The starting design was an 87-residue minibinder that lay against its target mainly through its second helix. The target was a TNase-like domain-containing protein from Organic Lake phycodnavirus 1. All structures and binding effects described here were predicted, and none was measured.

Target sequence: MMSRINLFFKCFSVHNIPLERVSYSDTIPYIPPVSNGKVVKVYDGDTFTIATKLPHNKTQYYRFPVRIKGIDTPELRTKNQDEKKYAIIARDYLVGMINDKVVRLENVEFEKYGRLLADVYVGDVNVSKEMLAKRYAVEYDGKKKPVISWDEYVIPM

Starting binder sequence: DEDEEEEEEADAFFAEVKKNLGGDDVDYDDFIFYAEQHAEQQGVNTEDMKVFAKWIKDNFVFVPDEGLYYPKEEAAALAKAKKKAAQ

Predicted complex (target, then binder):
């Protein structure tokens, strides 16, 4: 498995190398230890930002953008007005489900530009499964986005 | 129609961005979201694709050796560091 996000954080790594002598091969990737947070902004049907603290600073809230793993939703930035209409519906449904609530993240991965990719829960509810059940999202394995005609894909109005 | 030509130019630019990122939908989506967040913090209307495309062109450059888009100031610093290392 080649995912950088799946690397475990090692609490007991000890280095005798002076800072000025450390090289790339002496390091491991840092994966932020984020497992939950309060949703403070929802951008679209599959992306939002949480606020949470990190162990090194118990007085500072940090924000982390999160992408919901396993789904794709209609694009807000599109020339296709039907897709845009459904993107707003999907976003508003996600807002009603998670905004201002504390969510739990599982199986967290870290993307190249800093977005967390995770399974997302509110209580016992798996958010991706809810979005799929409403047909506000399609399954997406992270390789190539499905080409979807959203006006033909059954999205309840 | 000039508006249609500008929209076609913006579409072509975003297609170029995706091609530069290896045609990878994951990497493209990640970069576009990153760019949107920074543009919106500066008051840029990212829903206007012509405005957003221009903002990206003004603020980012593709670095072929890295296969990524970098803010222009970071790309310039990287290029200077590479020249010093080669001396």
């Amino acid at each position: 498995m080649m995912s950088r996000i799946n690397l475990f954080f090692k609490c007991f790594s000890v280095h005798n190398i002076p800072l000025e002598r450390v090289s790339y091969s002496d390091t491991i990737p840092y994966i932020p230890p984020v497992s939950n947070g309060k949703v403070v902004k929802v951008y679209d049907g599959d992306t939002f930002t949480i606020a949470t603290k990190l162990p090194h600073n118990k007085t500072q809230y940090y924000r982390f953008p999160v992408r919901i793993k396993g789904i794709d939703t209609p694009e807000l930035r599109t020339k296709n007005q039907d897709e845009k209409k459904y993107a707003i519906i999907a976003r508003d449904y996600l807002v009603g489900m998670i905004n201002d609530k504390v969510v739990r993240l599982e199986n967290v991965e870290f993307e190249k530009y800093g977005r967390l990719l995770a399974d997302v829960y509110v209580g016992d509810v798996n958010v991706s499964k809810e979005m799929l059940a409403k047909r506000y999202a399609v399954e997406y394995d992270g390789k190539k986005k499905p080409v979807i005609s959203w006006d033909e894909y059954v999205i309840p109005m | 129609d000039e508006d249609e030509e500008e929209e076609e130019e913006a579409d072509a630019f975003f297609a170029e961005v995706k091609k530069n990122l290896g045609g990878d939908d994951v990497d493209y989506d990640d970069f576009i979201f990153y760019a949107e967040q920074h543009a919106e913090q500066q008051g840029v209307n990212t829903e206007d694709m012509k405005v957003f495309a221009k903002w990206i062109k003004d603020n980012f450059v593709f670095v072929p050796d890295e296969g990524l888009y970098y803010p222009k100031e970071e790309a310039a610093a990287l290029a200077k560091a590479k020249k010093k290392a080669a001396q």

On helix 2, the binder's Asp27, Asp29 and Glu36 formed salt bridges with the target's Lys112, Lys145 and Arg77, respectively. Binder Asp30 hydrogen-bonded to the backbone of the target's Lys112–Tyr113 loop, while binder Phe31, Tyr34 and Leu68 gathered around that tyrosine. Further along, binder Phe33 and Gln37 met the target's Tyr43.

The first round assessed p.Asp30Gly with p.Gln41Arg, and the variant was predicted to bind about as strongly as the starting design. Gly30 gave up the hydrogen bonds to the target loop, but also removed a negative charge beside the target's Glu111, so loss and relief may have cancelled. Arg41 brought a like charge near the target's Arg63. The starting design remained the current lead.

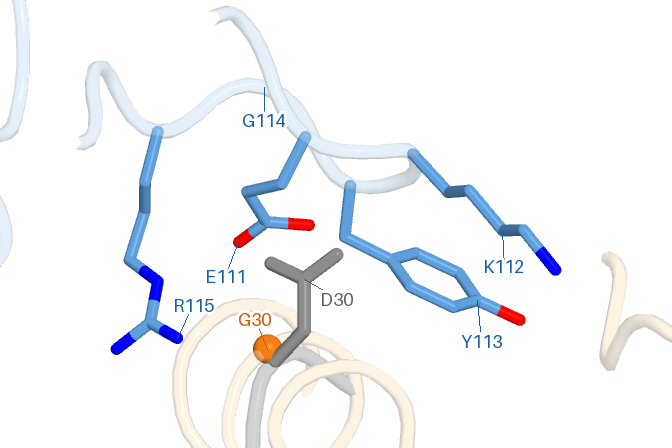
The p.Asp30Gly site near target residues Glu111 to Arg115, with the old side chain in gray, the new one in orange and the target's residues in blue. Dashes in these pictures mark polar contacts in a single prediction; some don't hold up in repeat predictions, and the text doesn't count them.

Next came p.Asp30Trp with p.Thr46Glu, which hurt predicted binding badly and were dropped. Asp30 had fitted against the target loop, and the backbone of Thr46 had hydrogen-bonded to the target's Arg77. The variant could not be placed reliably, so its contacts were unknown, though an indole may have been too bulky for the aspartate's spot.

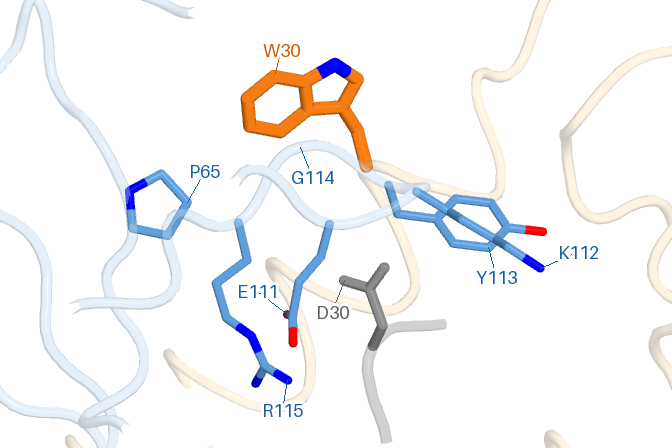
The p.Asp30Trp site, laid onto the earlier design's pose, with target Pro65 and Glu111 to Arg115.

Once p.Asp27Leu and p.Gln42Ala were in the sequence, predicted affinity was higher, and this became the current lead. Leu27 traded the salt bridge with the target's Lys112 for nonpolar contact with that lysine and the neighbouring Tyr113. A lysine has a long hydrocarbon stem, which plausibly suited leucine. Position 42 had no lasting contact before or after, while binder Met49 newly reached the target's Arg77.

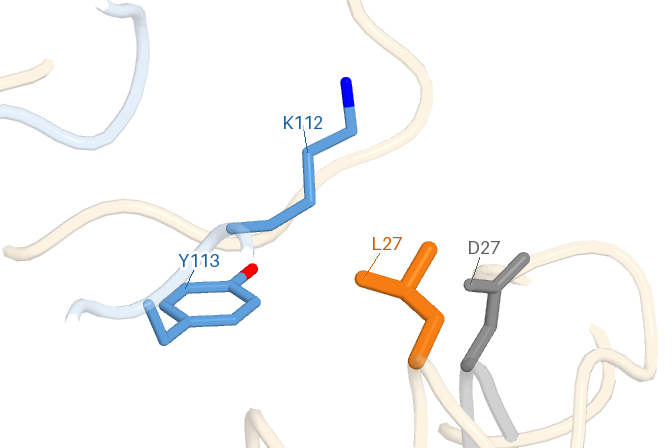
The p.Asp27Leu site with target Lys112 and Tyr113.

It seemed that p.Asp11Gln, p.Asp30Tyr and p.Tyr69Val left predicted affinity far lower, and they were set aside. Asp11, on helix 1, had paired with the target's Lys79, and the backbone of Tyr69, on strand 2, had bonded to target Tyr113. No dependable complex emerged. A ring at position 30 was again a suspect, but so was the lost charge at 11.

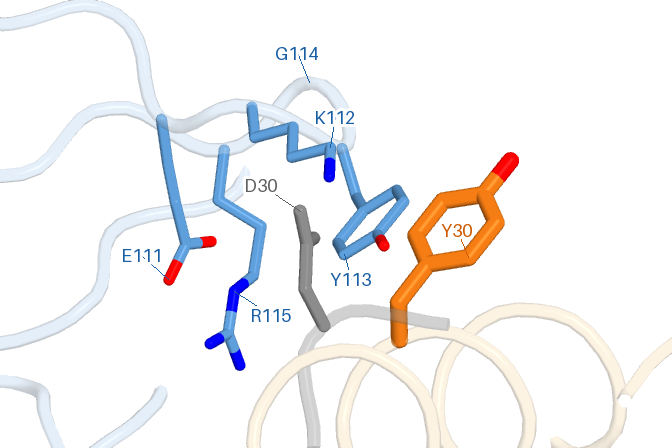
The p.Asp30Tyr site with target residues Glu111 to Arg115.

A variant carrying p.Tyr34Arg and p.Leu68Val was built from the current lead. It was by far the weaker predicted binder and was discarded. Both original side chains had rested against the target's Tyr113. The new arrangement was uncertain, but a charged residue and a shorter one probably made a poorer cradle for that ring.

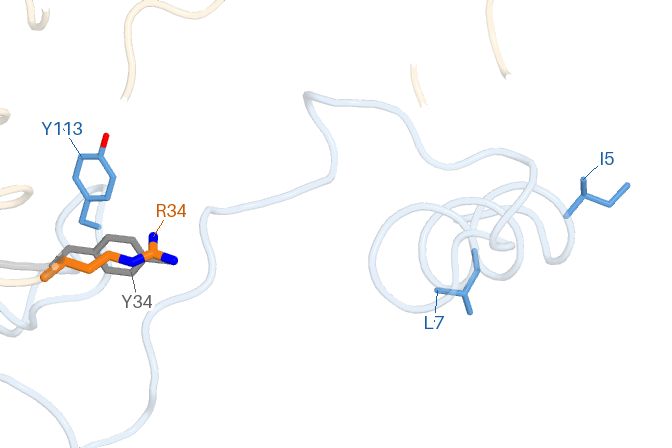
The p.Tyr34Arg site with target Ile5, Leu7 and Tyr113.

Following p.Gln37Trp and p.Met49Gln, the modelled complex was much less stable, so the current lead stood. Gln37 had leaned on the target's Tyr43, whereas Trp37 also hydrogen-bonded to it and extended to target Arg63 and Pro65. On helix 3, Gln49 only grazed the target's Arg77, which methionine had lain against. That loss may have mattered, but the contacts did not explain so large a drop.

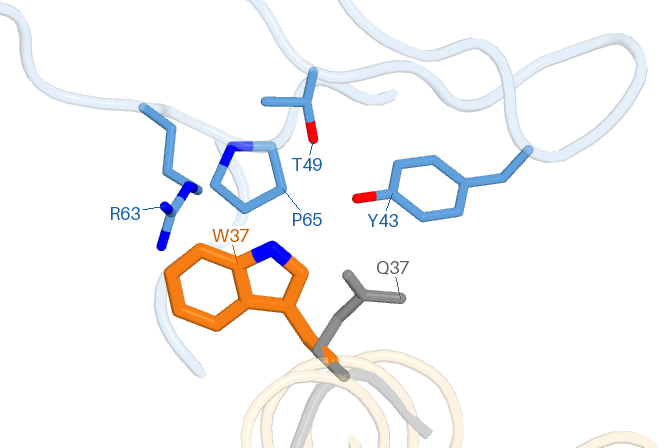
The p.Gln37Trp site with target Tyr43, Thr49, Arg63 and Pro65.

When p.Phe33Gln and p.Leu68Lys were assessed, the variant was predicted to bind less strongly than the current lead and was not kept. Gln33 retained the phenylalanine's contacts with the target's Tyr43, Thr47 and Arg115 but lost Pro65. Lys68 still touched target Tyr113, although a positive charge may have been unwelcome on this lysine-bearing loop.

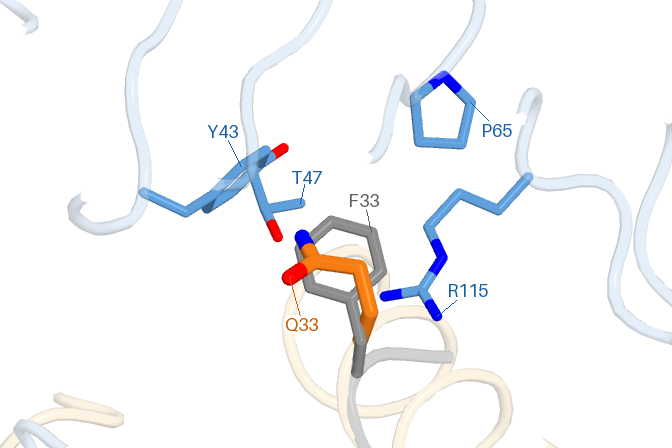
The p.Phe33Gln site with target Tyr43, Thr47, Pro65 and Arg115.

Then came p.Glu8Ala with p.Val26Arg, which helped predicted binding and were carried forward. Val26 had been touching the target's Gly142. The longer Arg26 also reached target Tyr140 and formed a salt bridge with Glu111, despite the like charge of Arg67 nearby. Binder Asp30 gained a salt bridge with target Arg115. Position 8 stayed out of contact, making added reach at 26 the likelier explanation.

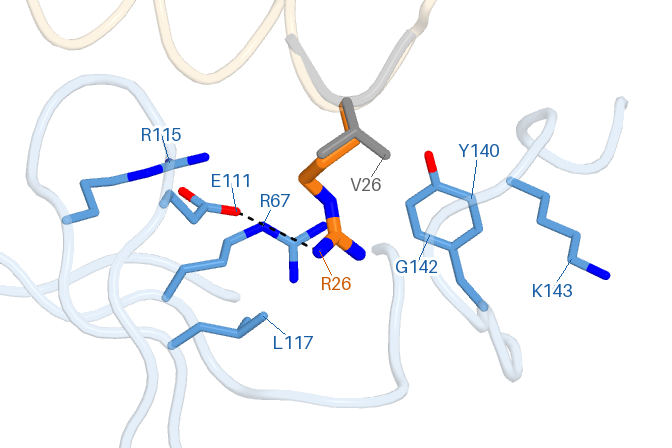
The p.Val26Arg site with target Arg67, Glu111, Arg115, Tyr140 and Gly142.

With p.Leu21Lys and p.Tyr34Arg in place, expected affinity was much lower, and neither was retained. Lys21, on helix 1, gained a hydrogen bond to the target's Tyr113, and Arg34 still lay against that ring, so the contacts offered little explanation. Both variants with Arg34 had fared badly, suggesting that the aromatic side chain mattered, though it was never changed alone.

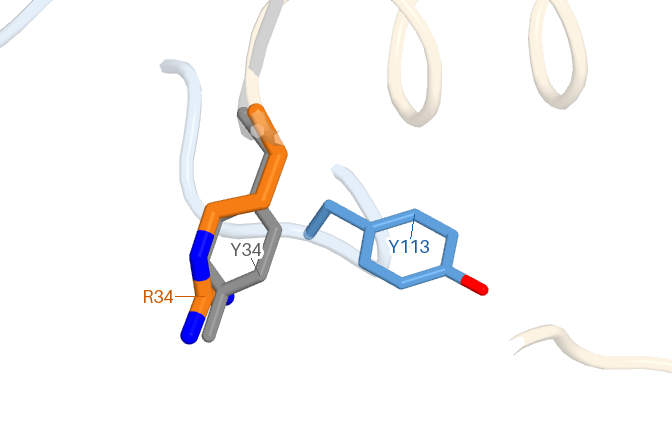
The p.Tyr34Arg site with target Tyr113.

The pair p.Asp30His and p.Phe33Glu appeared to leave predicted affinity far lower and was rejected. The model gave no trustworthy placement. Histidine removed the carboxylate that had paired with the target's Arg115, while glutamate put a charge where phenylalanine had covered target Tyr43, Thr47 and Pro65. Either could have been costly.

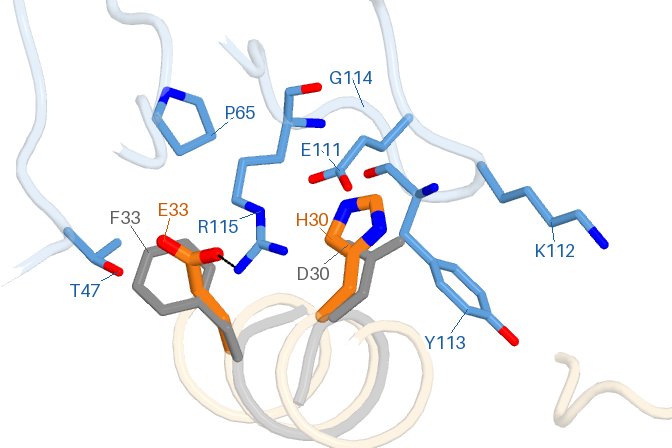
The p.Asp30His and p.Phe33Glu sites with target Thr47, Pro65 and Glu111 to Arg115.

The next variant added p.Asp30Glu and p.Glu36Ser. It was the stronger predicted binder and took over as the current lead. One methylene longer than aspartate, Glu30 lost the salt bridge to the target's Arg115 but lay along more of the loop and extended its hydrogen bonding to the backbone of Gly114. Backbone amides are good partners for a carboxylate, which may explain the gain. Ser36 replaced a salt bridge to target Arg77 with a hydrogen bond, and binder Thr46 added another.

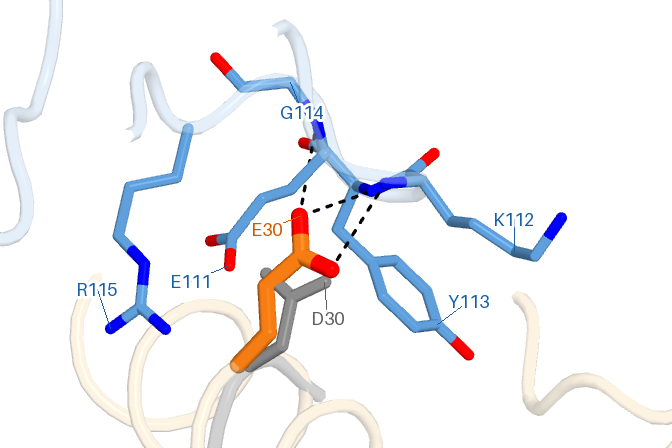
The p.Asp30Glu site with target residues Glu111 to Arg115.

After p.Arg26Leu, p.Phe33Gln and p.Gln37Val, the computed complex was more stable, and all three were kept. Leu26 gave up the salt bridge to the target's Glu111 but removed a positive charge near target Arg67 and Arg115, settling against Arg67 and Gly142. Val37 sat against target Tyr43, which Gln37 had by then only brushed. Gln33 held target Tyr43 and Thr47 but lost Pro65. Having appeared in both a weaker and a stronger predicted binder, it looked tolerable, without being clearly helpful.

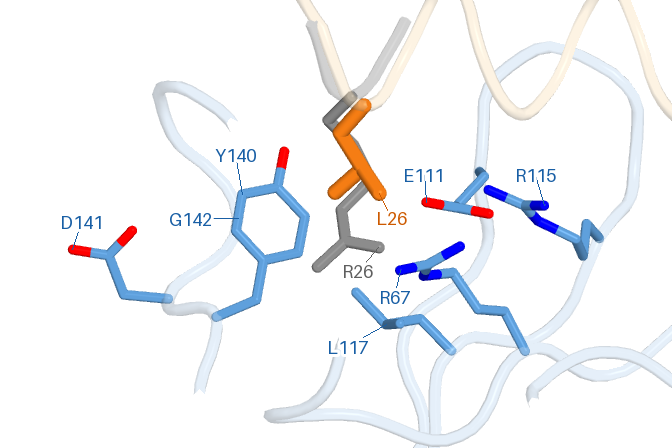
The p.Arg26Leu site with target Arg67, Glu111, Arg115, Tyr140 and Gly142.

Assessed together, p.Asp29Met and p.Glu30Lys gave a variant predicted to bind far less strongly, and the current lead stayed. Asp29 had by now formed salt bridges with the target's Arg67, Arg115 and Lys145, while Glu30 bonded along the loop backbone. No reliable binding arrangement was found, plausibly because methionine could not balance those positive charges and lysine could not accept hydrogen bonds from backbone amides.

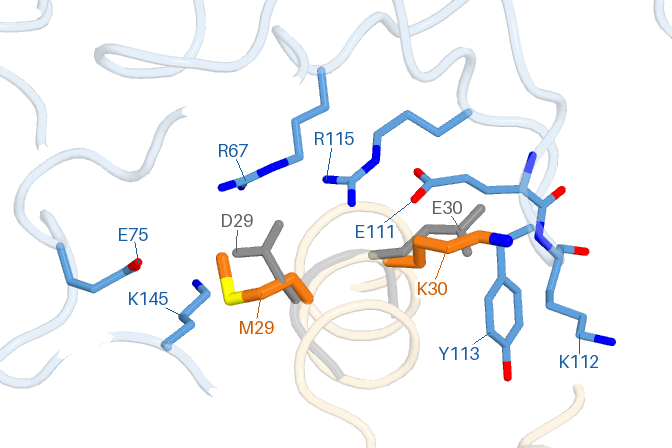
The p.Glu30Lys and p.Asp29Met sites, laid onto the earlier design's pose, with target Arg67, Tyr113, Arg115 and Lys145.

The following round introduced p.Leu27Met and p.Glu47Ser, which hurt predicted binding and were left behind. Met27 only skimmed the target's Lys112 and lost the contact leucine had made with Tyr113. In a binder loop, Ser47 gave up the glutamate's salt bridge to target Lys84. Both losses could have contributed.

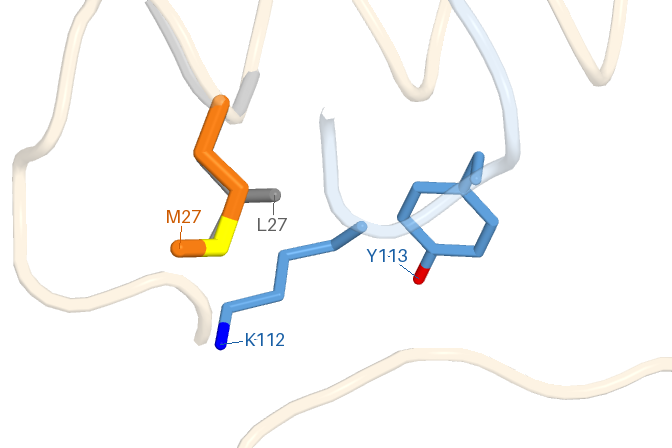
The p.Leu27Met site with target Lys112 and Tyr113.

Once p.Asp29Tyr, p.Phe31Tyr and p.Glu47Arg were present, predicted affinity was far lower, and the variant was dropped. Its position on the target was unresolved. Tyr29 removed the acid from the target's basic cluster, Arg47 reversed a charge that had paired with target Lys84, and Tyr31 added a hydroxyl to a ring that had met target Tyr113. The charge changes seemed the likelier causes.

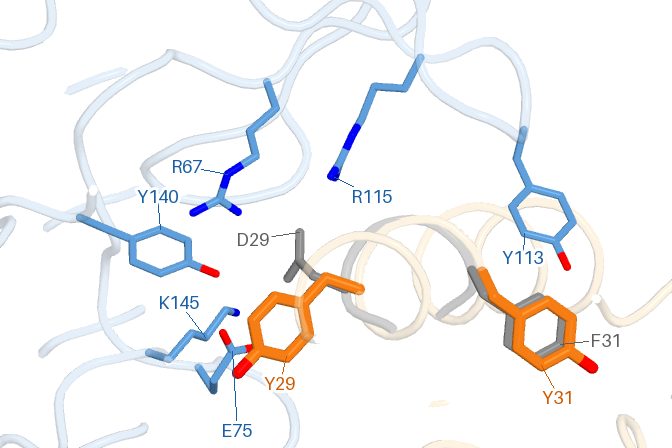
The p.Asp29Tyr and p.Phe31Tyr sites, laid onto the earlier design's pose, with target Arg67, Tyr113, Arg115 and Lys145.

It seemed that p.Asp25Trp, p.Phe31Ile and p.Tyr69Met left modelled affinity lower, so they were not adopted. Ile31 and the backbone of Met69 preserved their contacts with the target's Tyr113. Trp25 spread over target Glu75, Tyr140 and Lys145 but lost the aspartate's hydrogen bond to the Lys145 backbone. Binder Asp29 also lost its salt bridge to that lysine and lay near target Asp46, hinting that the added bulk disturbed the charge pairing.

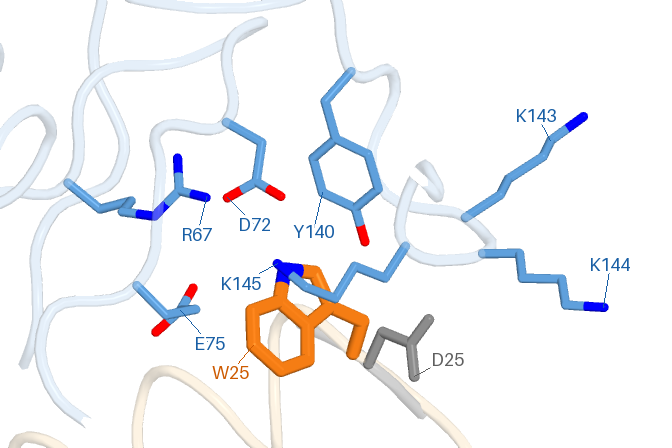
The p.Asp25Trp site with target Arg67, Glu75, Tyr140 and Lys145.

A variant with p.Leu26Glu and p.Glu30Asp was built from the current lead. It was much the weaker predicted binder, had no dependable placement and was discarded. Asp30 shortened the side chain that had bonded along the target loop, but earlier leads had accommodated it. Suspicion therefore fell more on Glu26, which replaced a nonpolar contact with an acid in a position within reach of the target's Glu111.

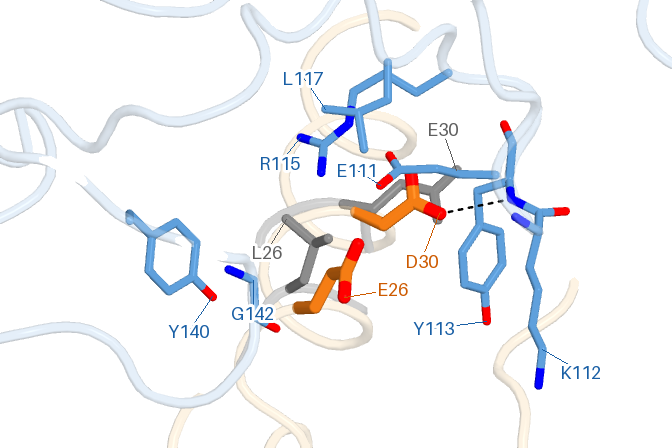
The p.Glu30Asp and p.Leu26Glu sites with target Glu111, Tyr113, Arg115, Tyr140 and Gly142.

The best design overall came from the twelfth round and was predicted to bind far better than the start, with a confidently modelled interface. It carried p.Glu8Ala, p.Val26Leu, p.Asp27Leu, p.Asp30Glu, p.Phe33Gln, p.Glu36Ser, p.Gln37Val and p.Gln42Ala.

Final binder sequence: DEDEEEEAEADAFFAEVKKNLGGDDLLYDEFIQYASVHAEQAGVNTEDMKVFAKWIKDNFVFVPDEGLYYPKEEAAALAKAKKKAAQ

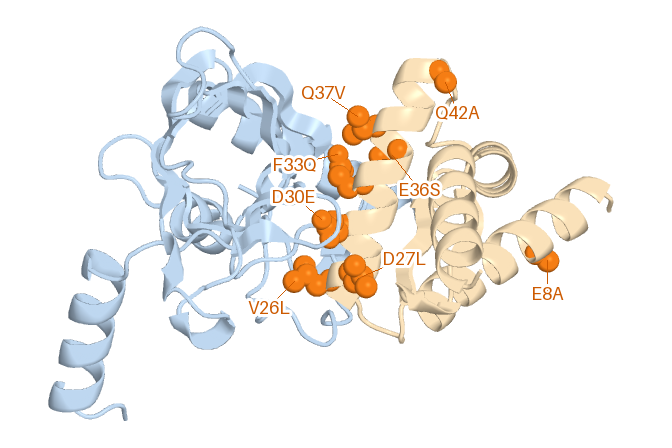
The whole final complex, with the target in pale blue, the binder in pale orange and the side chains that differ from the start as orange spheres.

Because mutations always came in groups, the preferences at single positions remained inferences. The predictions favored two acids on binder helix 2: aspartate at 29 for the target's Arg67, Arg115 and Lys145, and glutamate at 30 for the backbone from Lys112 to Arg115. Around them, they favored leucine at binder position 26, and Leu27, Phe31, Tyr34 and Leu68 enclosing the target's Tyr113. Binder Gln33 and Val37 served at target Tyr43, as did Ser36, Thr46, Met49 and Phe52 at target Arg77. The binder's Asp11, Asp25 and Glu47 were best left to meet the target's Lys79, Lys145 and Lys84, respectively. The combinations to avoid, by these predictions, were those that removed the acid at binder position 29, or placed a ring or lysine at 30, glutamate at 26 or 33, arginine at 34, or tryptophan at 25 or 37.